Antibody Fv designs against Prevotellaceae ZapA

The surface that the binder came to cover on ZapA, a bacterial cell division protein from Prevotellaceae, consisted of two helical stretches and the loop between them. It offered a mixture of aromatic, aliphatic and charged side chains. All structures and effects on binding described here were predicted by computation, and none was measured.

Target sequence, possibly a single domain of the protein: MAEENNKLHIKLHVYDTDISVNVLRDDEAYYRRAAKLITDTVNTYAAVFKGRKTDKELLYMALIDIALRFEKESGRNDTAPYSDILGKLTSEIEEALK

Starting Fv: VH: EVQLVESGGGLVQPKGSLKLSCAASGFTFSSYTMNWVRQAPGKGLEWVARIESKSNNYATYYADSVKDRFTISRDDSQSMLYLQMNNLKTEDTAMYYCVRIEEFKLTLVNLEIFAYWGQGTLVTVSA VL: DIQMTQSTSSLSASLGDRVTISCRASQDVDFGVNWYQQKPDGTVKVLIYYASNLQSGVPSRFSGSGSGTDYSLTISNLEQEDIATYFCQQQYSYPVTFGGGTKLEIK

This is the structural model for those sequences.
Amino acid sequence: MAEENNKLHIKLHVYDTDISVNVLRDDEAYYRRAAKLITDTVNTYAAVFKGRKTDKELLYMALIDIALRFEKESGRNDTAPYSDILGKLTSEIEEALK
Amino acid sequence: EVQLVESGGGLVQPKGSLKLSCAASGFTFSSYTMNWVRQAPGKGLEWVARIESKSNNYATYYADSVKDRFTISRDDSQSMLYLQMNNLKTEDTAMYYCVRIEEFKLTLVNLEIFAYWGQGTLVTVSA
Amino acid sequence: DIQMTQSTSSLSASLGDRVTISCRASQDVDFGVNWYQQKPDGTVKVLIYYASNLQSGVPSRFSGSGSGTDYSLTISNLEQEDIATYFCQQQYSYPVTFGGGTKLEIK
């Protein structure tokens, strides 16, 4: 009962597609930031190539871009526990102030 | 308005030395990568040297033709770019341009534009 | 090093003409080509970056195209102020290199 109220059904707009997901309430902001990151990255490459790449190619370029950022962070981050905690606290404070 | 003004060119004998200067104004000099580009009389353009911004630790790069003879440097407090040229050769005779680089580095694509050019300063190396 | 070749060193055209200046890279440079204009007084400015993107403040009669090893600059509706030498440049890898230039004259 309390755990059921802690979940949301949301629709993410990602580039040109809507994707429905069920998420924990505490995670909603991360999902929306991820959708924006993907969309912004695709649009950045689309602007550079101006129709000279297909949407599939642009999506893979964006996927590689984001996956490389992740792999580099995973490979060097010996402070990840503290960064995760600070990031979560910052997000909660920012949401409370809205 | 962005302005780049080169100076210090002149006539010099082979194996001599000369120091070029570029006075920058109208922008935050310390934030930009700067290049030297040269053009021999009646010829095309040739990249000579690059010095990166403060945030990239002032990293320097040189064309093979000038490596170990030329030194690029900058003074961000005075908004000045320099090129120290030693052991000059006749093939170094050229108009030397100071260039501000516009760059935008994406993970899969690097945009690098030689966006703003000075008027140039002439170096003539002749016996 | 990547060589950039502009096979036409000089070109004459009439006002109002459409001219195309070609540039070939010695290897695939994946759209990493910029175009520069050098006026007779020595002034240099960028026209096109990354093969086809028009620099802010450049007239729309300038356009760029190409892929792989073959790139071109097109000037439509040629005007007197377009008298200049045009250089392509690869920005794909250092050392960045320029073509030999194409001098454009108006008849």

Binder residues carry HC or LC for the heavy or light chain, and residues without a prefix belong to ZapA. Numbering runs sequentially along each chain and follows no antibody scheme. Each design was made from the current lead, the best design up to that point, and compared with it. The starting Fv had no reliable modelled position on the target.

Design 1. LC N53H replaced an asparagine in CDR-L2, whose contacts were unknown because the starting Fv could not be placed. The replacement was predicted to strengthen binding, and this design became the current lead. The Fv now adopted a defined position, with LC His53 hydrogen bonded to the backbone of Val48. Histidine combines a flat ring with polar nitrogens, which probably suited a helix end where exposed backbone lay beside a hydrophobic side chain.

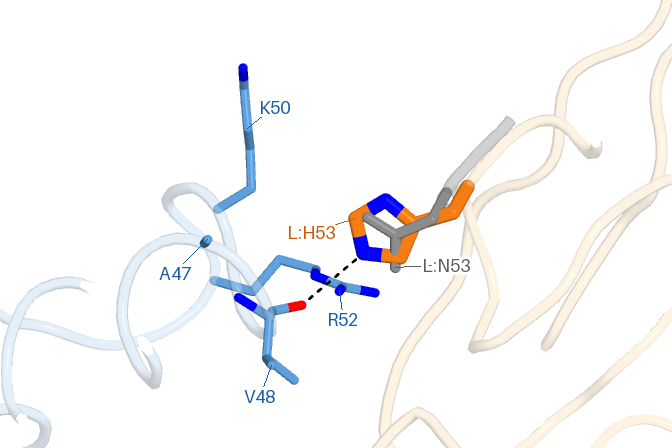
LC N53H with Ala47, Val48, Lys50 and Arg52, showing the old side chain in gray, the new one in orange and the target residues in blue. Here and below, any dashes link polar atoms that lie close in one sampled model; only those that persist from model to model count as bonds in the text.

Design 2. HC L106V shortened a CDR-H3 leucine that lay against Thr44 and Tyr45. The design underperformed the current lead in silico by a wide margin and was dropped. It could no longer be placed reliably on ZapA. Valine is just as nonpolar but is shorter and branches next to the backbone, so the position seemed to depend on leucine's particular shape.

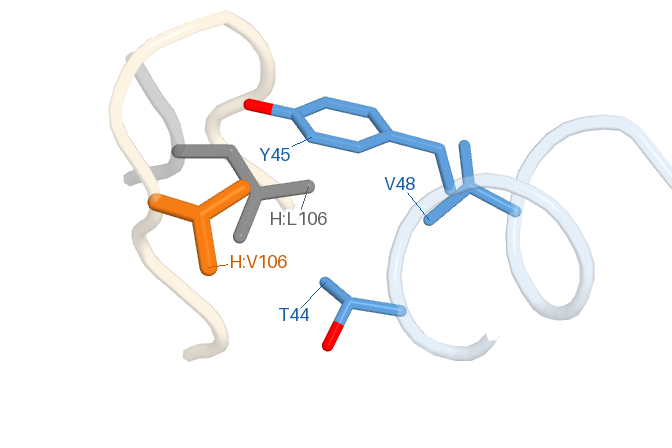
HC L106V beside Thr44, Tyr45 and Val48.

Design 3. HC L108V, LC F31M and LC Y50E were made together. HC Leu108 in CDR-H3 had nestled against Tyr45, Met61 and Ile64, with a hydrogen bond from its backbone to Tyr45. LC Phe31 in CDR-L1 had touched Phe49 and Arg52, while LC Tyr50 had covered Val48 and Phe49 and bonded to Arg52 through its own backbone. Predicted binding weakened greatly, and the set was discarded. No dependable complex emerged. The design had lost two aromatic rings, shrunk a hydrophobic contact and put a charge by a nonpolar patch, and any of these could have been responsible.

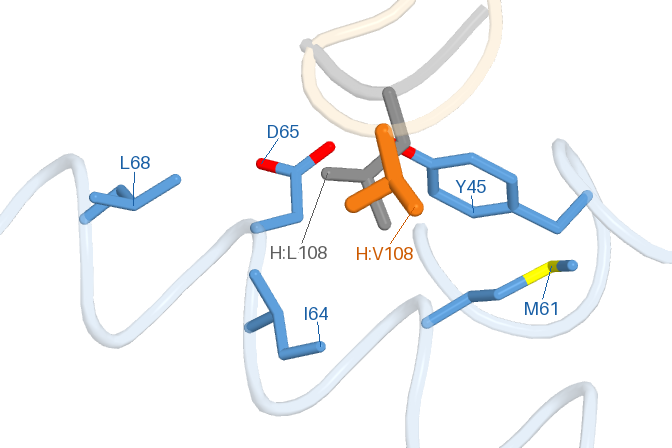
HC L108V among Tyr45, Met61, Ile64, Asp65 and Leu68.

Design 4. LC H53F exchanged the histidine that bonded to the Val48 backbone for a purely hydrocarbon ring. This underperformed in silico, so the histidine stayed. The position of the Fv became uncertain again. Phenylalanine cannot make that side-chain hydrogen bond, and the original asparagine, though polar, had also done worse than histidine. The site therefore appeared to favor a ring and a hydrogen-bonding group together.

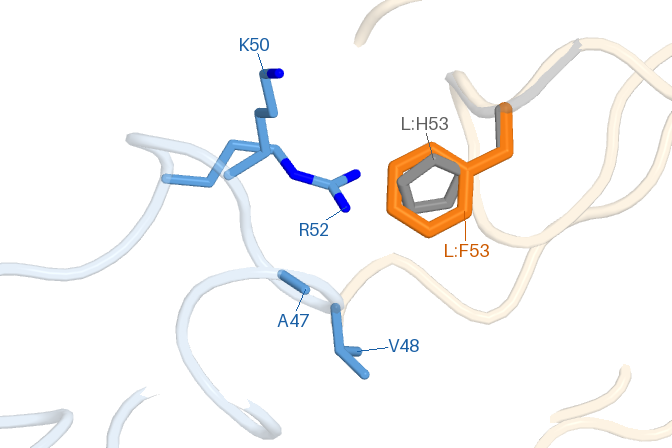
LC H53F laid onto the earlier design's pose, near Ala47, Val48, Lys50 and Arg52.

Design 5. LC D30Y, LC Y50Q and LC A51W altered two light-chain loops. LC Asp30 had formed a salt bridge with Lys53, LC Tyr50 had contacted Val48, Phe49 and Arg52, and LC Ala51 had only grazed Arg52. The combination was predicted to weaken binding severely and was not kept. With no trustworthy model of the complex, the cause remained open. Candidates included the missing charge pair, the loss of the ring over Val48 and Phe49, and crowding by the tryptophan.

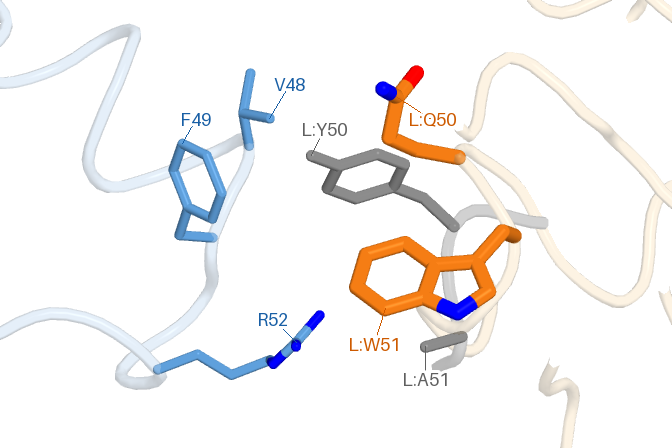
LC Y50Q and LC A51W with Val48, Phe49 and Arg52.

Design 6. HC L106I and HC V109A were combined with LC S52I. HC Leu106 had rested on Thr44 and Tyr45, HC Val109 had rested on Tyr45 and Phe49, and LC Ser52 had hydrogen bonded to Arg52. In silico the design fell far short of the current lead, which was retained. Its placement was unresolved. Isoleucine shares the early branching of the valine tried at HC 106, but the smaller side chain at HC 109 or the lost hydroxyl at LC 52 could equally have explained the result.

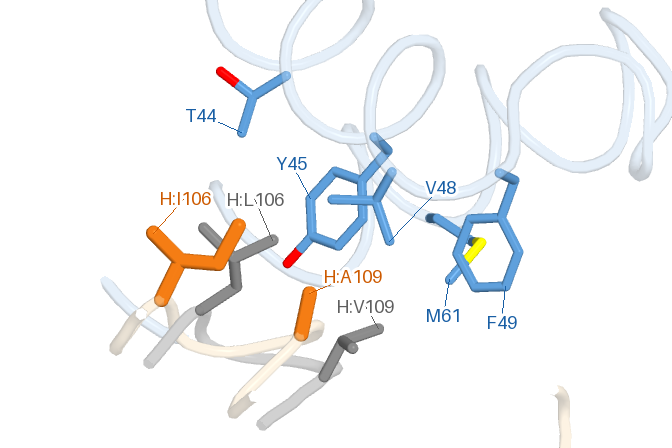
HC L106I and HC V109A superimposed on the earlier design's pose, with Thr44, Tyr45, Val48, Phe49 and Met61.

Design 7. HC V109N put an amide in place of the valine that lay against Tyr45 and Phe49. A large loss of binding was predicted, and the valine was kept. The Fv found no settled position. Asparagine is close to valine in size, so the likely cost was pressing a polar group against two aromatic rings without a good replacement for the water it gave up.

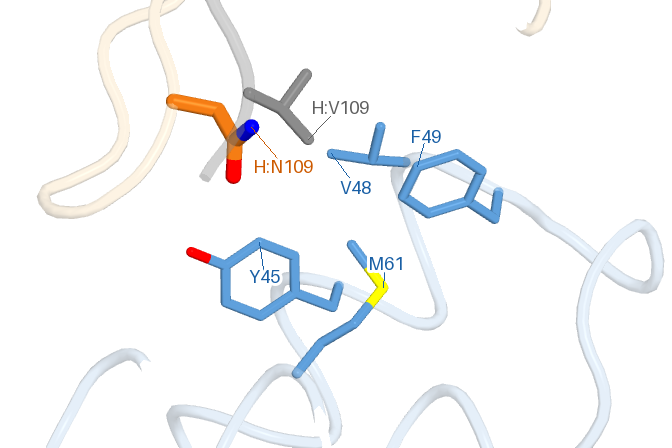
HC V109N laid onto the earlier design's pose, next to Tyr45, Val48, Phe49 and Met61.

Design 8. LC D30Y, LC Y50D and LC S52E removed one acidic side chain and added two. The old residues had supplied, respectively, the salt bridge to Lys53, the contacts with Val48, Phe49 and Arg52, and another hydrogen bond to Arg52. The design underperformed in silico and was set aside. No reliable complex was obtained. Acids might seem a natural match for a loop bearing Lys50, Arg52 and Lys53, but one of them displaced a ring from a hydrophobic patch. That may have outweighed any attraction, although the replacements were not tested separately.

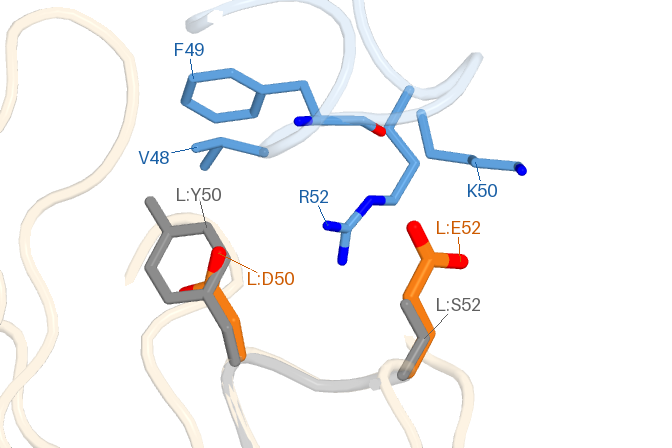
LC Y50D and LC S52E superimposed on the earlier design's pose, with Val48, Phe49, Lys50 and Arg52.

Design 9. HC T107A trimmed a CDR-H3 threonine that had hydrogen bonded to Asp65 and lain against Asp65 and Leu68. It outperformed the current lead in silico and took its place. HC Ala107 still touched Asp65, but the hydrogen bond and the Leu68 contact were gone. The contacts alone did not explain the gain. Possibly the smaller side chain let the neighboring loop residues sit more comfortably.

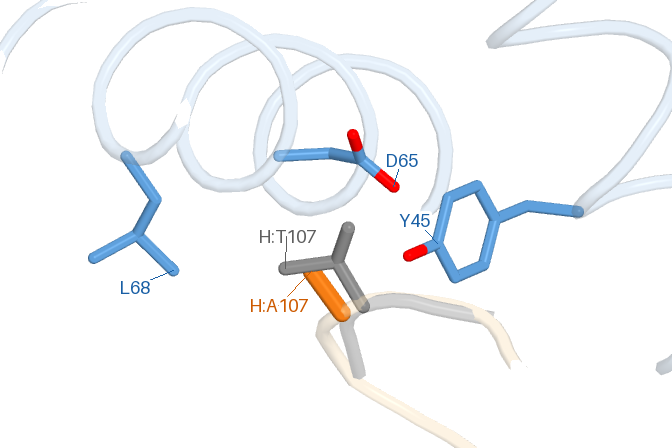
HC T107A with Tyr45, Asp65 and Leu68.

Design 10. LC S52N lengthened a serine that, in the current lead, only brushed Lys50 and Arg52. Binding was predicted to strengthen, and the asparagine was carried forward. LC Asn52 lay against Arg52 and hydrogen bonded to it, while its backbone bonded to Lys50. The longer, neutral amide probably reached the basic loop more readily than the serine hydroxyl had.

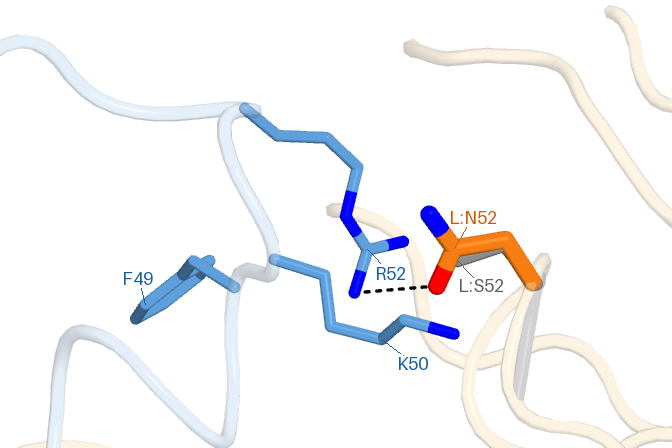
LC S52N near Phe49, Lys50 and Arg52, with the old binder laid onto the new pose.

Design 11. LC Y49L changed a framework tyrosine just before CDR-L2 that had no persistent contact with ZapA. The replacement was predicted to weaken binding sharply and was rejected. The leucine made no lasting contact either, but the interface shifted elsewhere: HC Val109 moved from Val48 to Phe49, and LC Asn52 lost its backbone bond to Lys50. The tyrosine may have supported the binding loops from behind.

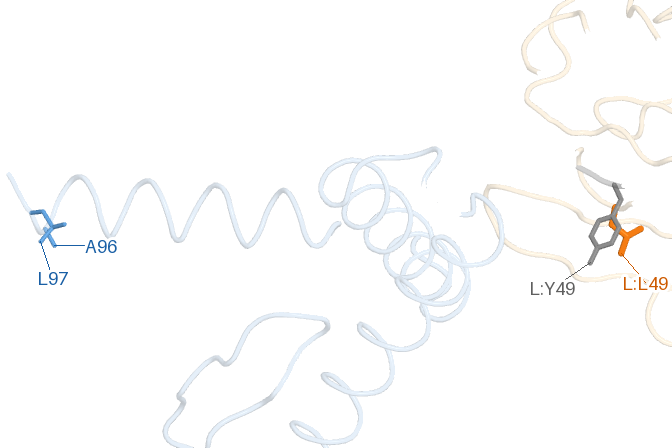
LC Y49L with Ala96 and Leu97 of the target.

Design 12. HC E52D shortened an acidic CDR-H2 residue that did not consistently touch the target. Predicted binding was essentially unchanged, and the current lead stood. The aspartate also stayed clear of ZapA, so little effect was to be expected from a replacement that preserved the charge.

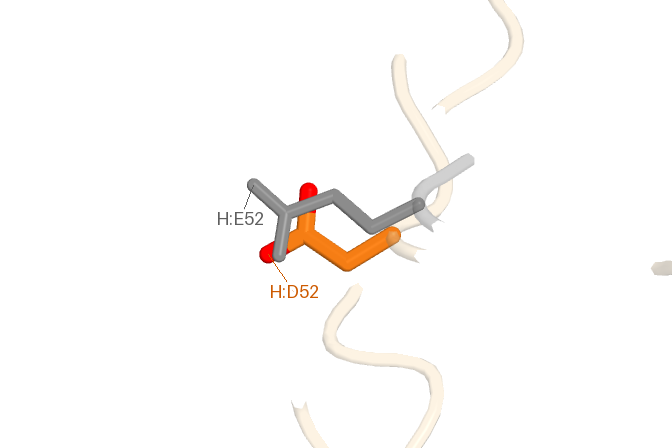
HC E52D, with no target residue close enough to be drawn.

Design 13. LC Y49T put a small hydroxyl-bearing residue in place of the framework tyrosine, which had no regular target contact. The design greatly underperformed in silico, and the tyrosine remained. This time the Fv could not be positioned with confidence. Neither a nonpolar leucine nor a polar threonine had substituted for it, which suggested that the large ring mattered to the Fv's own structure.

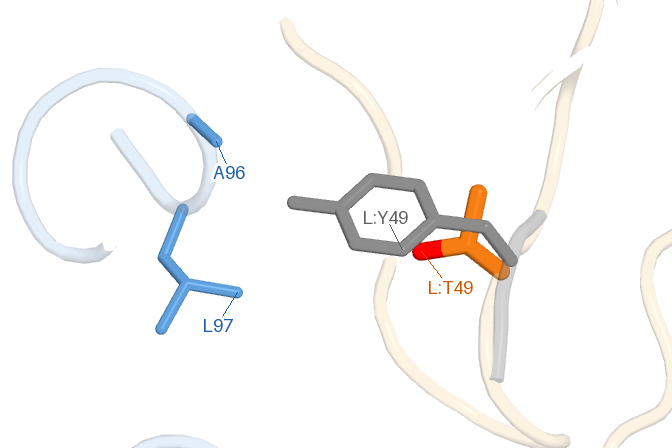
LC Y49T laid onto the earlier design's pose, with Ala96 and Leu97 of the target.

Design 14. HC F104L, HC L108W and LC G32Y were introduced together. HC Phe104 had leaned on Glu92, HC Leu108 had contacted Tyr45, Met61 and Ile64, and LC Gly32 had no stable contact. The design outperformed the current lead in silico, and all three replacements were carried forward. HC Trp108 kept the leucine's contacts, including the backbone bond to Tyr45, and added a hydrogen bond to the Met61 backbone. HC Leu104 just reached Val48, and LC Tyr32 stayed off the target. Meanwhile HC Val109 left Tyr45, LC Phe31 left Phe49, and LC Tyr50 lost its backbone bond to Arg52. The indole, with its broad face and hydrogen-bond donor, was a plausible source of the gain, but no design isolated it.

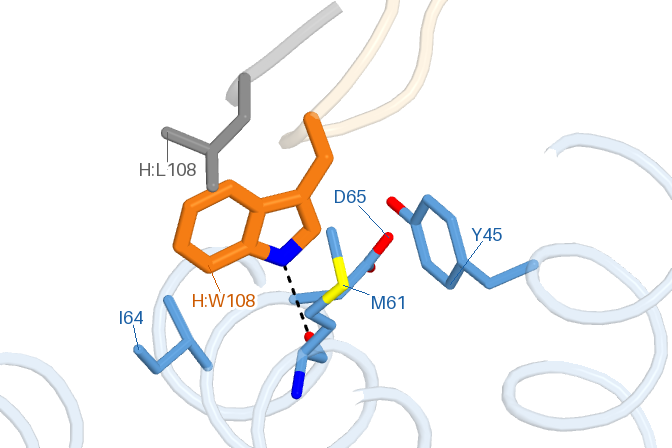
HC L108W among Tyr45, Met61, Ile64 and Asp65, with the old binder laid onto the new pose.

Design 15. HC E52D was tried again on the updated lead, in which the glutamate still had no sustained contact with ZapA. The two performed about equally in silico, so the glutamate was left in place. The aspartate again made no lasting contact, consistent with a position outside the interface.

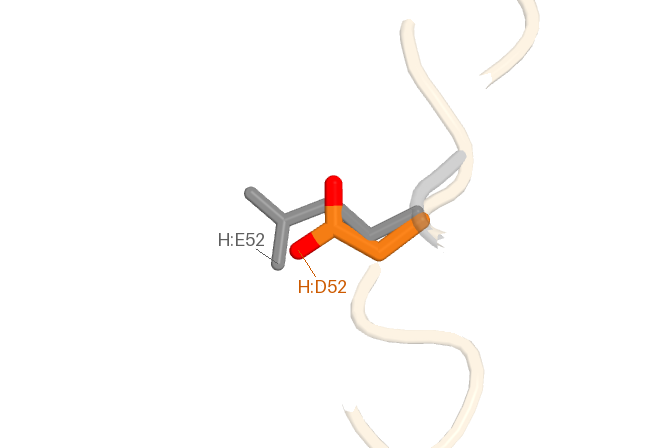
HC E52D, with the old binder laid onto the new pose and no target residue near enough to be drawn.

Design 16. HC L106Y and LC F31Y introduced tyrosines, while LC Y50F removed a tyrosine hydroxyl. HC Leu106 had lain against Thr44 and Tyr45, LC Phe31 had touched Arg52, and LC Tyr50 had touched Val48 and hydrogen bonded to Arg52. Together they were predicted to weaken binding greatly, and none was kept. Yet HC Tyr106 extended the old contacts to Val48, and LC Tyr31 still touched Arg52. LC Phe50 lay against Val48, Phe49 and Arg52, now bonding to the arginine through its own backbone, and LC Asn52 regained a hydrogen bond to Arg52. These contacts did not account for the decline, though a poor fit at HC 106 or the missing hydroxyl may have contributed.

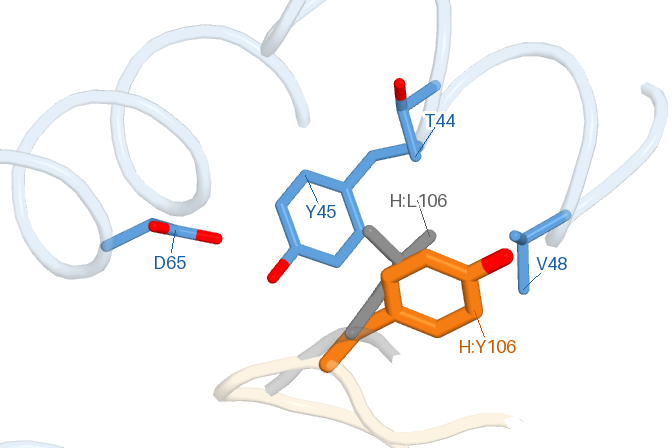
HC L106Y beside Thr44, Tyr45, Val48 and Asp65.

The best design overall was design 14, which carried HC F104L, HC T107A, HC L108W, LC G32Y, LC S52N and LC N53H. It far outperformed the starting Fv in silico, although its predicted interface was only moderately certain.

Final Fv: VH: EVQLVESGGGLVQPKGSLKLSCAASGFTFSSYTMNWVRQAPGKGLEWVARIESKSNNYATYYADSVKDRFTISRDDSQSMLYLQMNNLKTEDTAMYYCVRIEELKLAWVNLEIFAYWGQGTLVTVSA VL: DIQMTQSTSSLSASLGDRVTISCRASQDVDFYVNWYQQKPDGTVKVLIYYANHLQSGVPSRFSGSGSGTDYSLTISNLEQEDIATYFCQQQYSYPVTFGGGTKLEIK

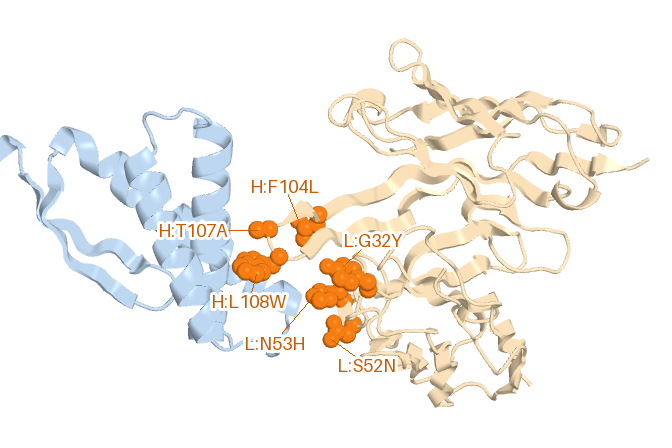
The whole final complex, with ZapA in pale blue, the binder in pale orange and the side chains that differ from the start as orange spheres.

On the helical surface, the predictions favored a largely hydrophobic CDR-H3. This meant leucine at HC 106 against Thr44 and Tyr45, a small alanine at HC 107 beside Asp65, and a large nonpolar residue at HC 108 against Tyr45, Met61 and Ile64. The best design had tryptophan there, and the backbones of both HC 107 and HC 108 bonded to Tyr45. Toward the loop, the predictions favored rings and neutral hydrogen-bonding groups. Histidine at LC 53 bonded to the backbone of Ala47 and Val48, asparagine at LC 52 bonded to Lys50 through its own backbone, tyrosine at LC 50 spanned Val48 and Arg52, and phenylalanine at LC 31 lay against Arg52.

The single replacements argued against valine at HC 106, a polar amide at HC 109, a ring unable to hydrogen bond at LC 53, and smaller residues in place of LC Tyr49, even though that tyrosine made no steady contact. Every design that replaced HC Leu106 or LC Tyr50 was predicted to bind less well, although the evidence for the tyrosine came only from combinations. Extra contacts were not enough by themselves to improve predicted binding.